# Side-chain replacements in a minibinder against ribonuclease VapC

The target was the bacterial ribonuclease VapC.

Target sequence: MTEPRYLLDSNICIYILDGRGEALRARLETEPPGALVASAISFAEVMRGIAPQDTAGEAGARRLFAAVPVLPFDAVAARAYRTLPFKRARFGRLIAAHALALDLTLVTNDMTDFVDIPGLKLENWT

Starting binder sequence: NPDIDRRIEALAALIQNGQVRADYEEAQRMLAALKRDGIARRQYGALNFQIRDLRFRVEGRERAAQ

The predicted pose of the binder on its target:
Amino acid sequence: MTEPRYLLDSNICIYILDGRGEALRARLETEPPGALVASAISFAEVMRGIAPQDTAGEAGARRLFAAVPVLPFDAVAARAYRTLPFKRARFGRLIAAHALALDLTLVTNDMTDFVDIPGLKLENWT
Amino acid sequence: NPDIDRRIEALAALIQNGQVRADYEEAQRMLAALKRDGIARRQYGALNFQIRDLRFRVEGRERAAQ
């Protein structure tokens, strides 16, 4: 079983679902199953963005997260969150704390949101 | 569309169970046909991503056979 290396942020998960980002698709092809994971926070954000009647969208999201394991946001991640510089209530901060707590690289298309966080490994695959 | 849904489940099963290059090639053909026939975008995106699991499995088996 491949160990996780990369935590995908919510927008990256949405790009995958929507088939967007040619560079993203090419980079994803180089990573074996198990290397890519998502926070439960990103799962919540993606699912919240799917209308209740959009059964095809829901089925697609479930298929994605069967291939990109959803990791629980637990007390270890919560303690890491305390160490981050303050910004207004942002789910992205919880996601970054999750990556930091697990020593995973956060994959995001919005690097500027996270460059202020010491020790966080960041990559933009778009 | 019940026909699209049935084909989606067949493709998902092939992705999960395929072991050889021919399975990967068939999965690619099935997905292309589904895209042509109007599969919902987010079903397509998810299945397109999942095919990489099959590709890695097939390539891993090919390496092991050398």

All structures and effects on binding were computed rather than measured, and may be mistaken.

## R52K and R55Q

The first mutant carried two replacements in binder helix 3. R52 had hydrogen-bonded to the backbone of target L28 and E31, while R55 had formed a backbone hydrogen bond and a salt bridge with target E29. Predicted affinity fell sharply relative to the starting design. The mutant could not be placed reliably on the target, and neither replacement could be blamed individually.

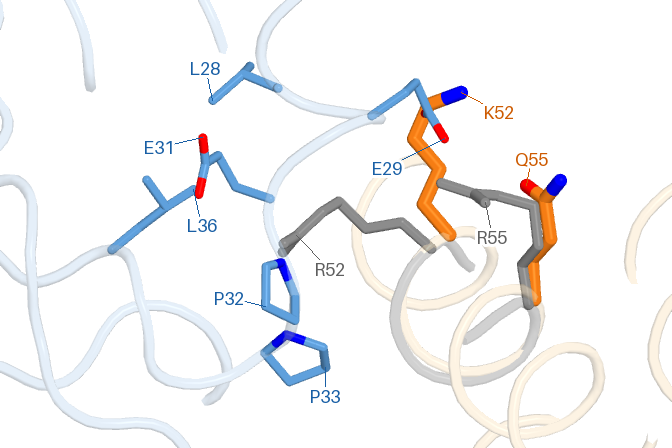
R52K and R55Q laid onto the earlier pose near target L28, E29 and E31, with old side chains gray, new ones orange and target residues blue. In every panel, a dashed line is a polar contact in that particular model; the text follows the consensus of the predictions, so the two can differ.

## Q16R and Q50I

Binder Q16, in helix 1, had made no consistent target contact, whereas Q50, in helix 3, had rested against target R63 and hydrogen-bonded to its backbone. Together the replacements were predicted to improve binding, and both were carried forward. R16 also lacked a stable partner, but I50 touched target R63 and A67. Nonpolar packing there plausibly outweighed contacts lost by binder A46, F49 and F56, although Q50I was not tested alone.

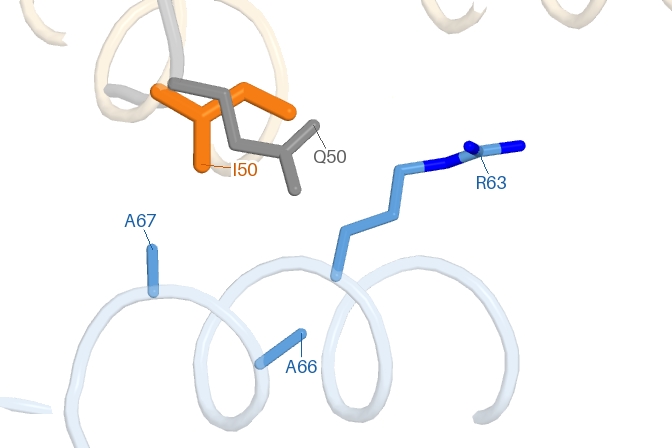
Q50I beside target R63, A66 and A67.

## Q43E

In helix 3, binder Q43 had touched target A56 and hydrogen-bonded to R63. The modelled interaction got stronger with glutamate, and this mutant became the best design so far. E43 kept the A56 contact and formed a salt bridge with R63, while binder F56 regained target E29. Adding a complementary charge with little change in shape probably explained the gain.

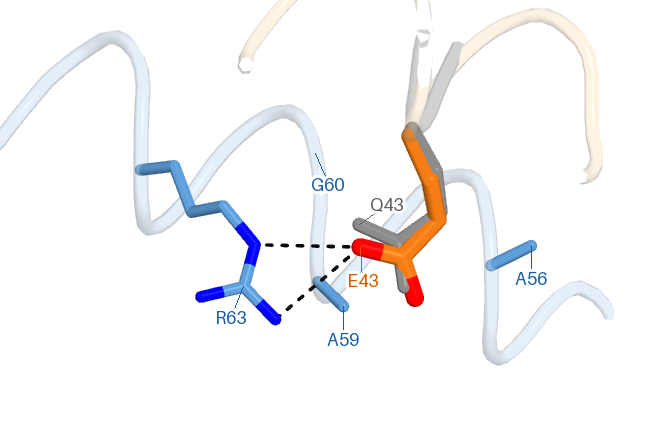
Q43E with target A56 and R63.

## F56N

Further along helix 3, binder F56 had lain across target E29, T30, E31, P32 and P33. Asparagine was predicted to be severely damaging. N56 reached only P33, and binder D53 lost its own contact with that proline. A small polar amide apparently could not cover this loop as an aromatic ring did.

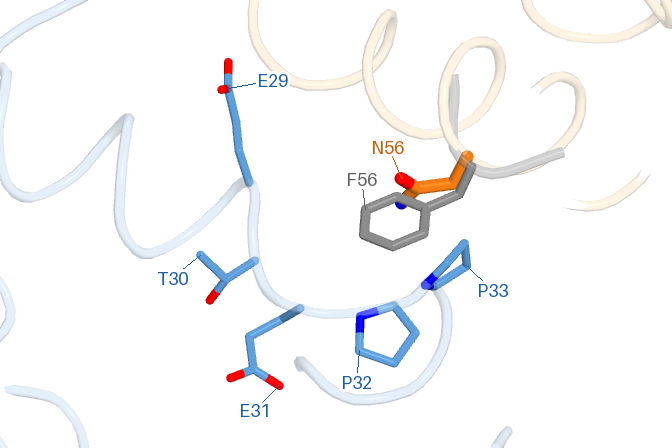
F56N against target residues E29 to P33.

## G45S and R55K

Binder G45, in helix 3, had only grazed target I16, L17 and G19, and R55 had hydrogen-bonded to the backbone of target E29. The pair was predicted to diminish binding. S45 gained hydrogen bonds to the L17 and G19 backbone, but K55 held no lasting contact. Binder R42 gained a salt bridge to target D54, while R41 and R42 lost packing against target D18 and L17, respectively. The losses seemingly outweighed the new bonds, with either replacement possibly responsible.

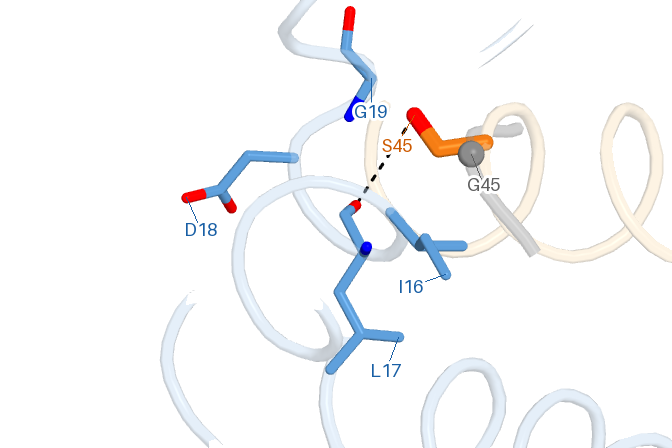
G45S beside target I16, L17, D18 and G19.

## D53E and F56W

Binder D53, in helix 3, had touched target P33, and F56 had spanned target E29 to P33. These replacements were predicted to be tolerated, without a gain, and were not kept. E53 still met P33, while W56 covered E31 to P33 and hydrogen-bonded to the E31 backbone. Conserving both the acid and the aromatic face probably preserved the fit.

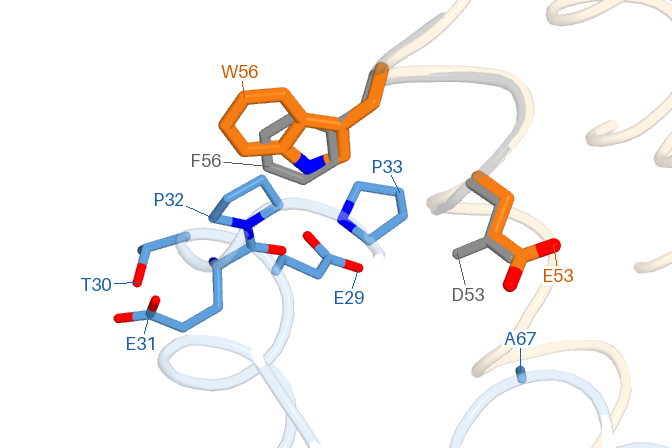
D53E and F56W with target E29 to P33 and A67.

## A46N

The methyl group of binder A46, in helix 3, had sat against target G60 and R63. With asparagine, the modelled interaction got much weaker. No dependable binding geometry emerged, so contacts could not explain the result, but the close approach to a target glycine may have left no room for a larger, polar group.

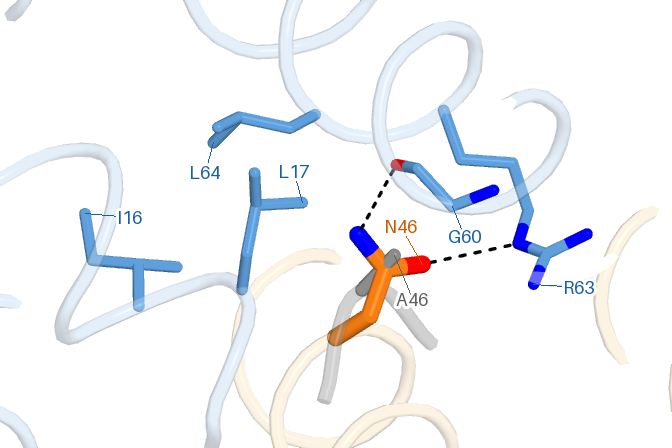
A46N among target L17, G60, R63 and L64.

## D53F

Phenylalanine next replaced binder D53, whose partner had been target P33. This was predicted to impair binding. F53 touched both P33 and target A67, but binder I50 lost its contacts with R63 and A67. The ring may have displaced a neighbor that was already packing usefully.

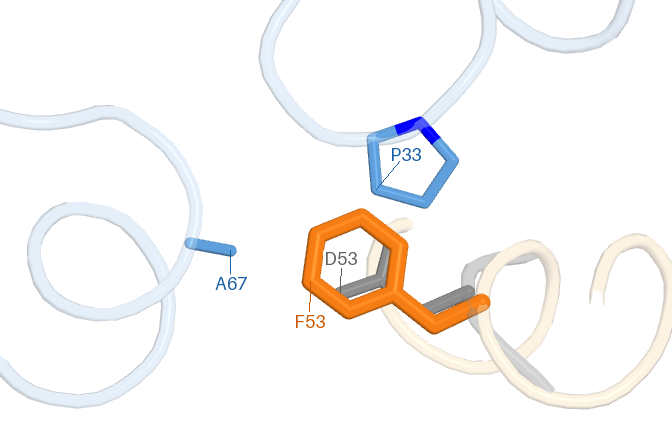
D53F near target P33 and A67.

## I50K

Binder I50, which had leaned against target R63 and A67, was changed to lysine. Predicted affinity dropped steeply. The mutant's placement was too uncertain to assign contacts, although a positive charge beside R63 would be expected to bring repulsion and to suit the nonpolar A67 poorly.

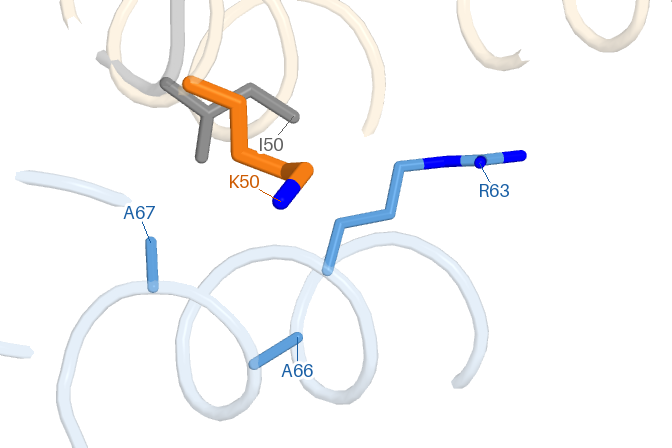
I50K with target R63, A66 and A67.

## I50A

The same binder isoleucine, in contact with target R63 and A67, was then shortened to alanine. The modelled interaction got weaker. A50 merely brushed A67, and a new contact between binder F49 and A67 did not make up the difference. The position appeared to need bulk as well as nonpolar character.

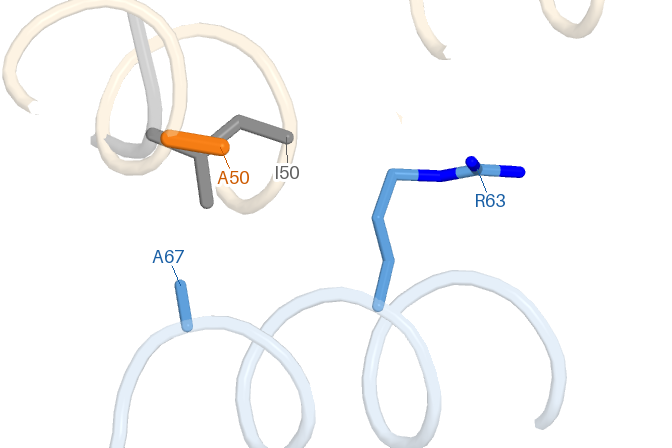
I50A facing target R63 and A67.

## R52H

In the best design so far, binder R52 hydrogen-bonded to the backbone of target E31. Histidine left predicted affinity essentially unchanged and was not adopted. H52 gave up that bond and settled against target E29, while binder I50 lost target A67. The new packing may have roughly offset the losses.

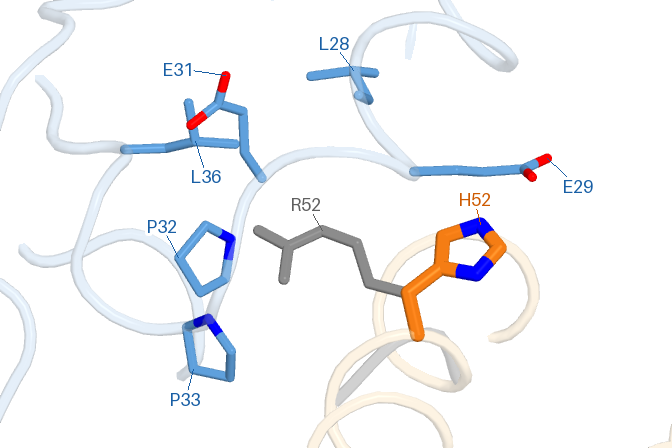
R52H near target L28, E29 and E31.

## F56H

Histidine was also tried in place of binder F56, the ring covering target E29 to P33. It was predicted to diminish binding. H56 retained only P32 and P33. The penalty was milder than with asparagine, consistent with a preference for a broad, hydrophobic aromatic surface against these prolines.

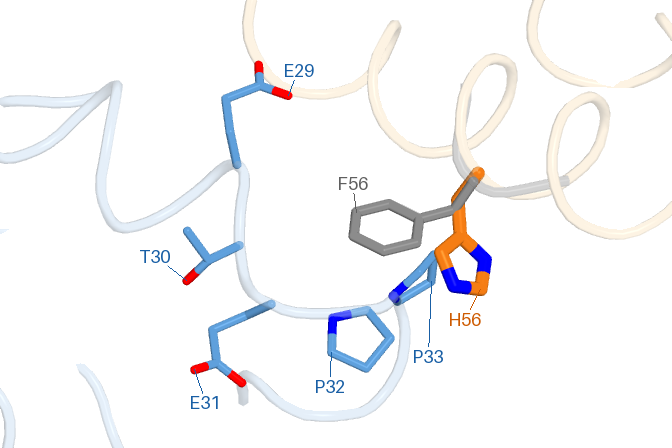
F56H alongside target E29 to P33.

## L47Q

Binder L47, in helix 3, had touched only target R63. Its replacement by glutamine was predicted to be highly damaging. Q47 scarcely reached R63, and binder I50 lost that contact too. The leucine probably helped form a hydrophobic bed for the aliphatic part of the arginine, a role that suited an amide poorly.

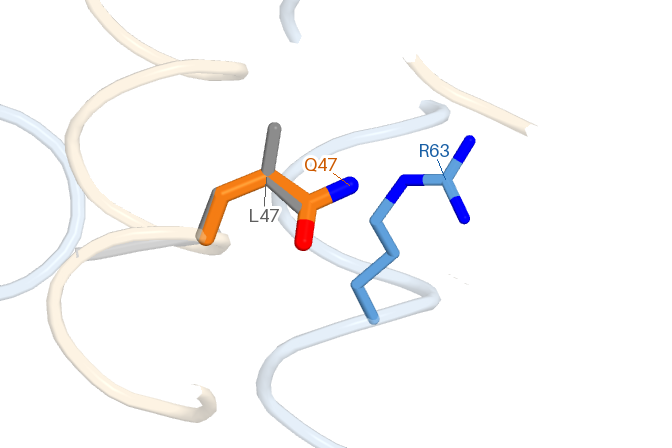
L47Q beside target R63.

## R55I

Isoleucine replaced binder R55, which had donated a hydrogen bond to the backbone of target E29. Predicted affinity fell. Like lysine earlier, I55 found no persistent partner, suggesting that the contact depended on arginine's long reach and guanidinium group.

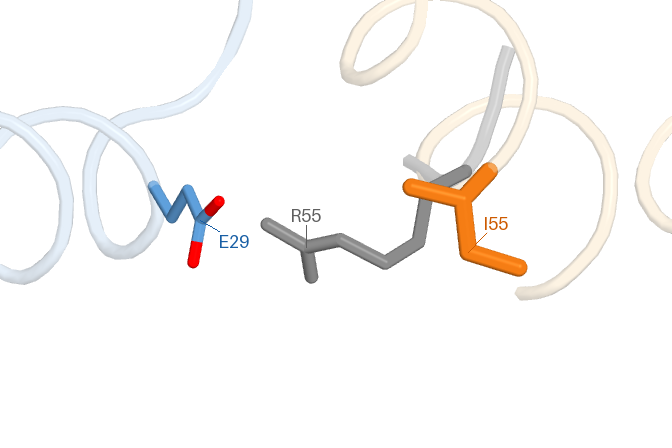
R55I near target E29.

## R42I and D53L

In helix 3, binder R42 had lain against target L17 and G57 and formed a salt bridge with D18, while binder D53 had touched target P33. The double replacement was predicted to impair binding greatly. Both new side chains kept the packing, but the salt bridge disappeared. That loss probably contributed, although this mutant could not separate the two effects.

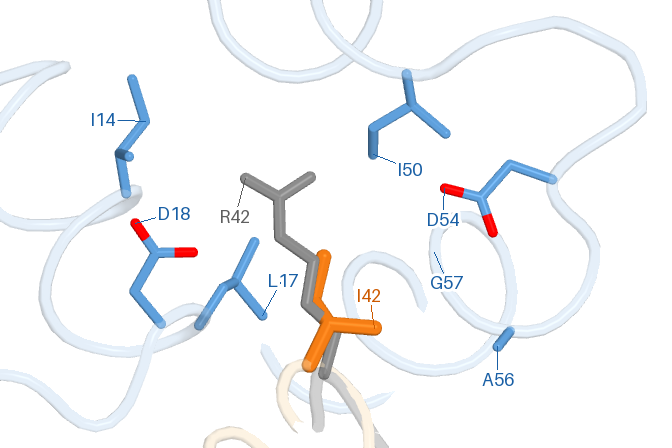
R42I, from the double mutant, with target L17, D18 and G57.

## F49I

Binder F49, in the middle of helix 3, had occupied a hydrophobic patch formed by target I16, L28, L36, L64 and V68. Isoleucine made the modelled interaction far weaker. I49 reached only I16 and L28. Binder F56 also lost target E29, though R52 regained its bond to the target L28 backbone. The shorter, branched side chain probably left the patch underfilled.

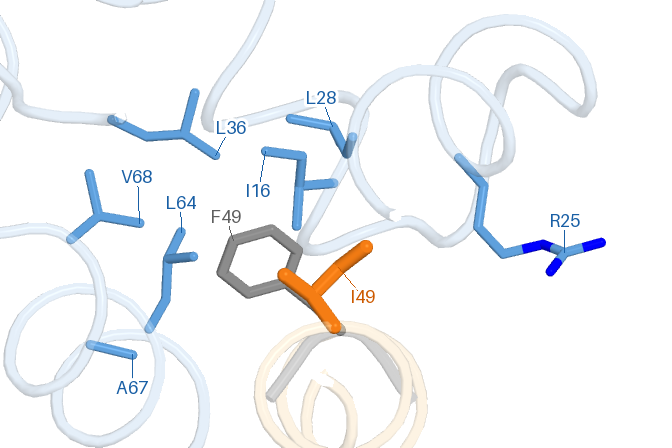
F49I among target I16, L28, L36, L64 and V68.

## R42I

Binder R42, with its salt bridge to target D18 and its packing against L17 and G57, was now replaced alone. The change was predicted to be damaging, though less so than in the double mutant. I42 touched target L17, A56 and G57, but the added packing apparently could not replace the charge pair. The comparison suggested that D53L had carried a further cost, which its contacts did not explain.

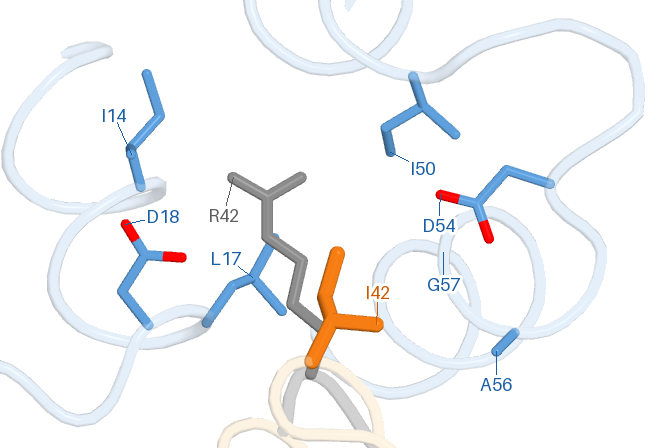
R42I with target L17, D18, A56 and G57.

## R52K

Lysine replaced binder R52, the hydrogen-bond donor to the backbone of target E31, this time with R55 intact. Predicted affinity rose, and the replacement was kept. K52 preserved the bond and added packing against target L28 and E29, although binder F56 lost E29. The slimmer side chain seemed to combine arginine's bonding with packing like histidine's. This cast suspicion on R55Q in the first mutant, though the surrounding sequence had since changed.

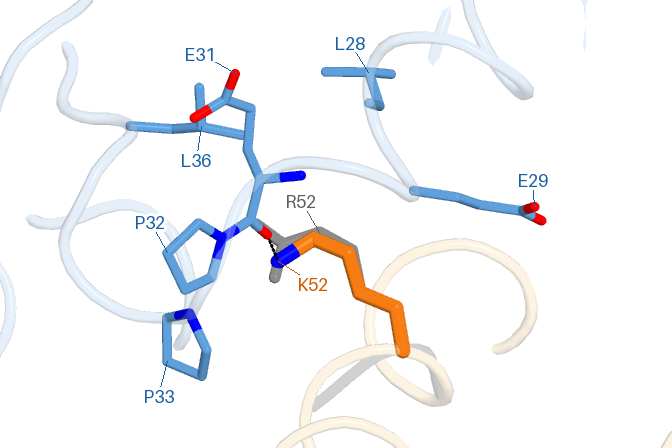
R52K beside target L28, E29 and E31.

## Q16R, Q43E, Q50I and R52K together

The best design overall carried these four replacements, and its predicted affinity was far above that of the starting design.

Final binder sequence: NPDIDRRIEALAALIRNGQVRADYEEAQRMLAALKRDGIARREYGALNFIIKDLRFRVEGRERAAQ

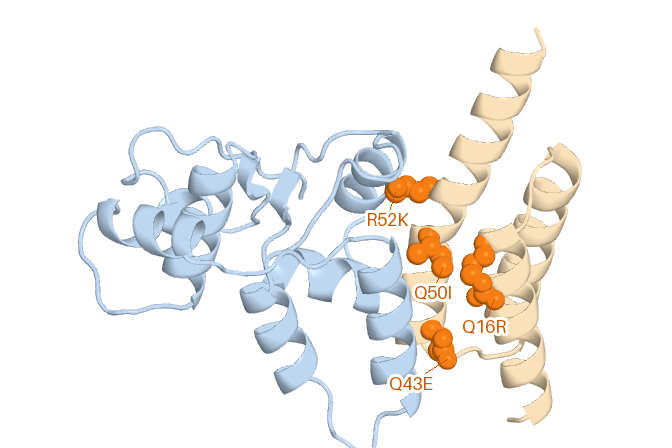
The final complex, with the target pale blue, the binder pale orange and the side chains changed by Q16R, Q43E, Q50I and R52K as orange spheres.

The predictions favored an interface carried by binder helix 3. Its nonpolar core needed phenylalanine at 49 for the target's hydrophobic patch, a large aromatic ring at 56 over target P32 and P33, and a small residue at 46 against target G60. Target R63 was best met by both charge and packing, with acids at binder positions 9 (in helix 1) and 43, and bulky aliphatic side chains at 47 and 50.

Around this core, the models favored binder R42 for its salt bridge to target D18, which binder R41 also contacted, K52 and R55 for hydrogen bonds to the target backbone at E31 and E29, and an acid at 53. They argued against shrinking the aromatics, placing polar side chains at 46 or 47, putting a positive charge at 50, and exchanging the charged residues at 42, 53 or 55 for hydrophobic ones.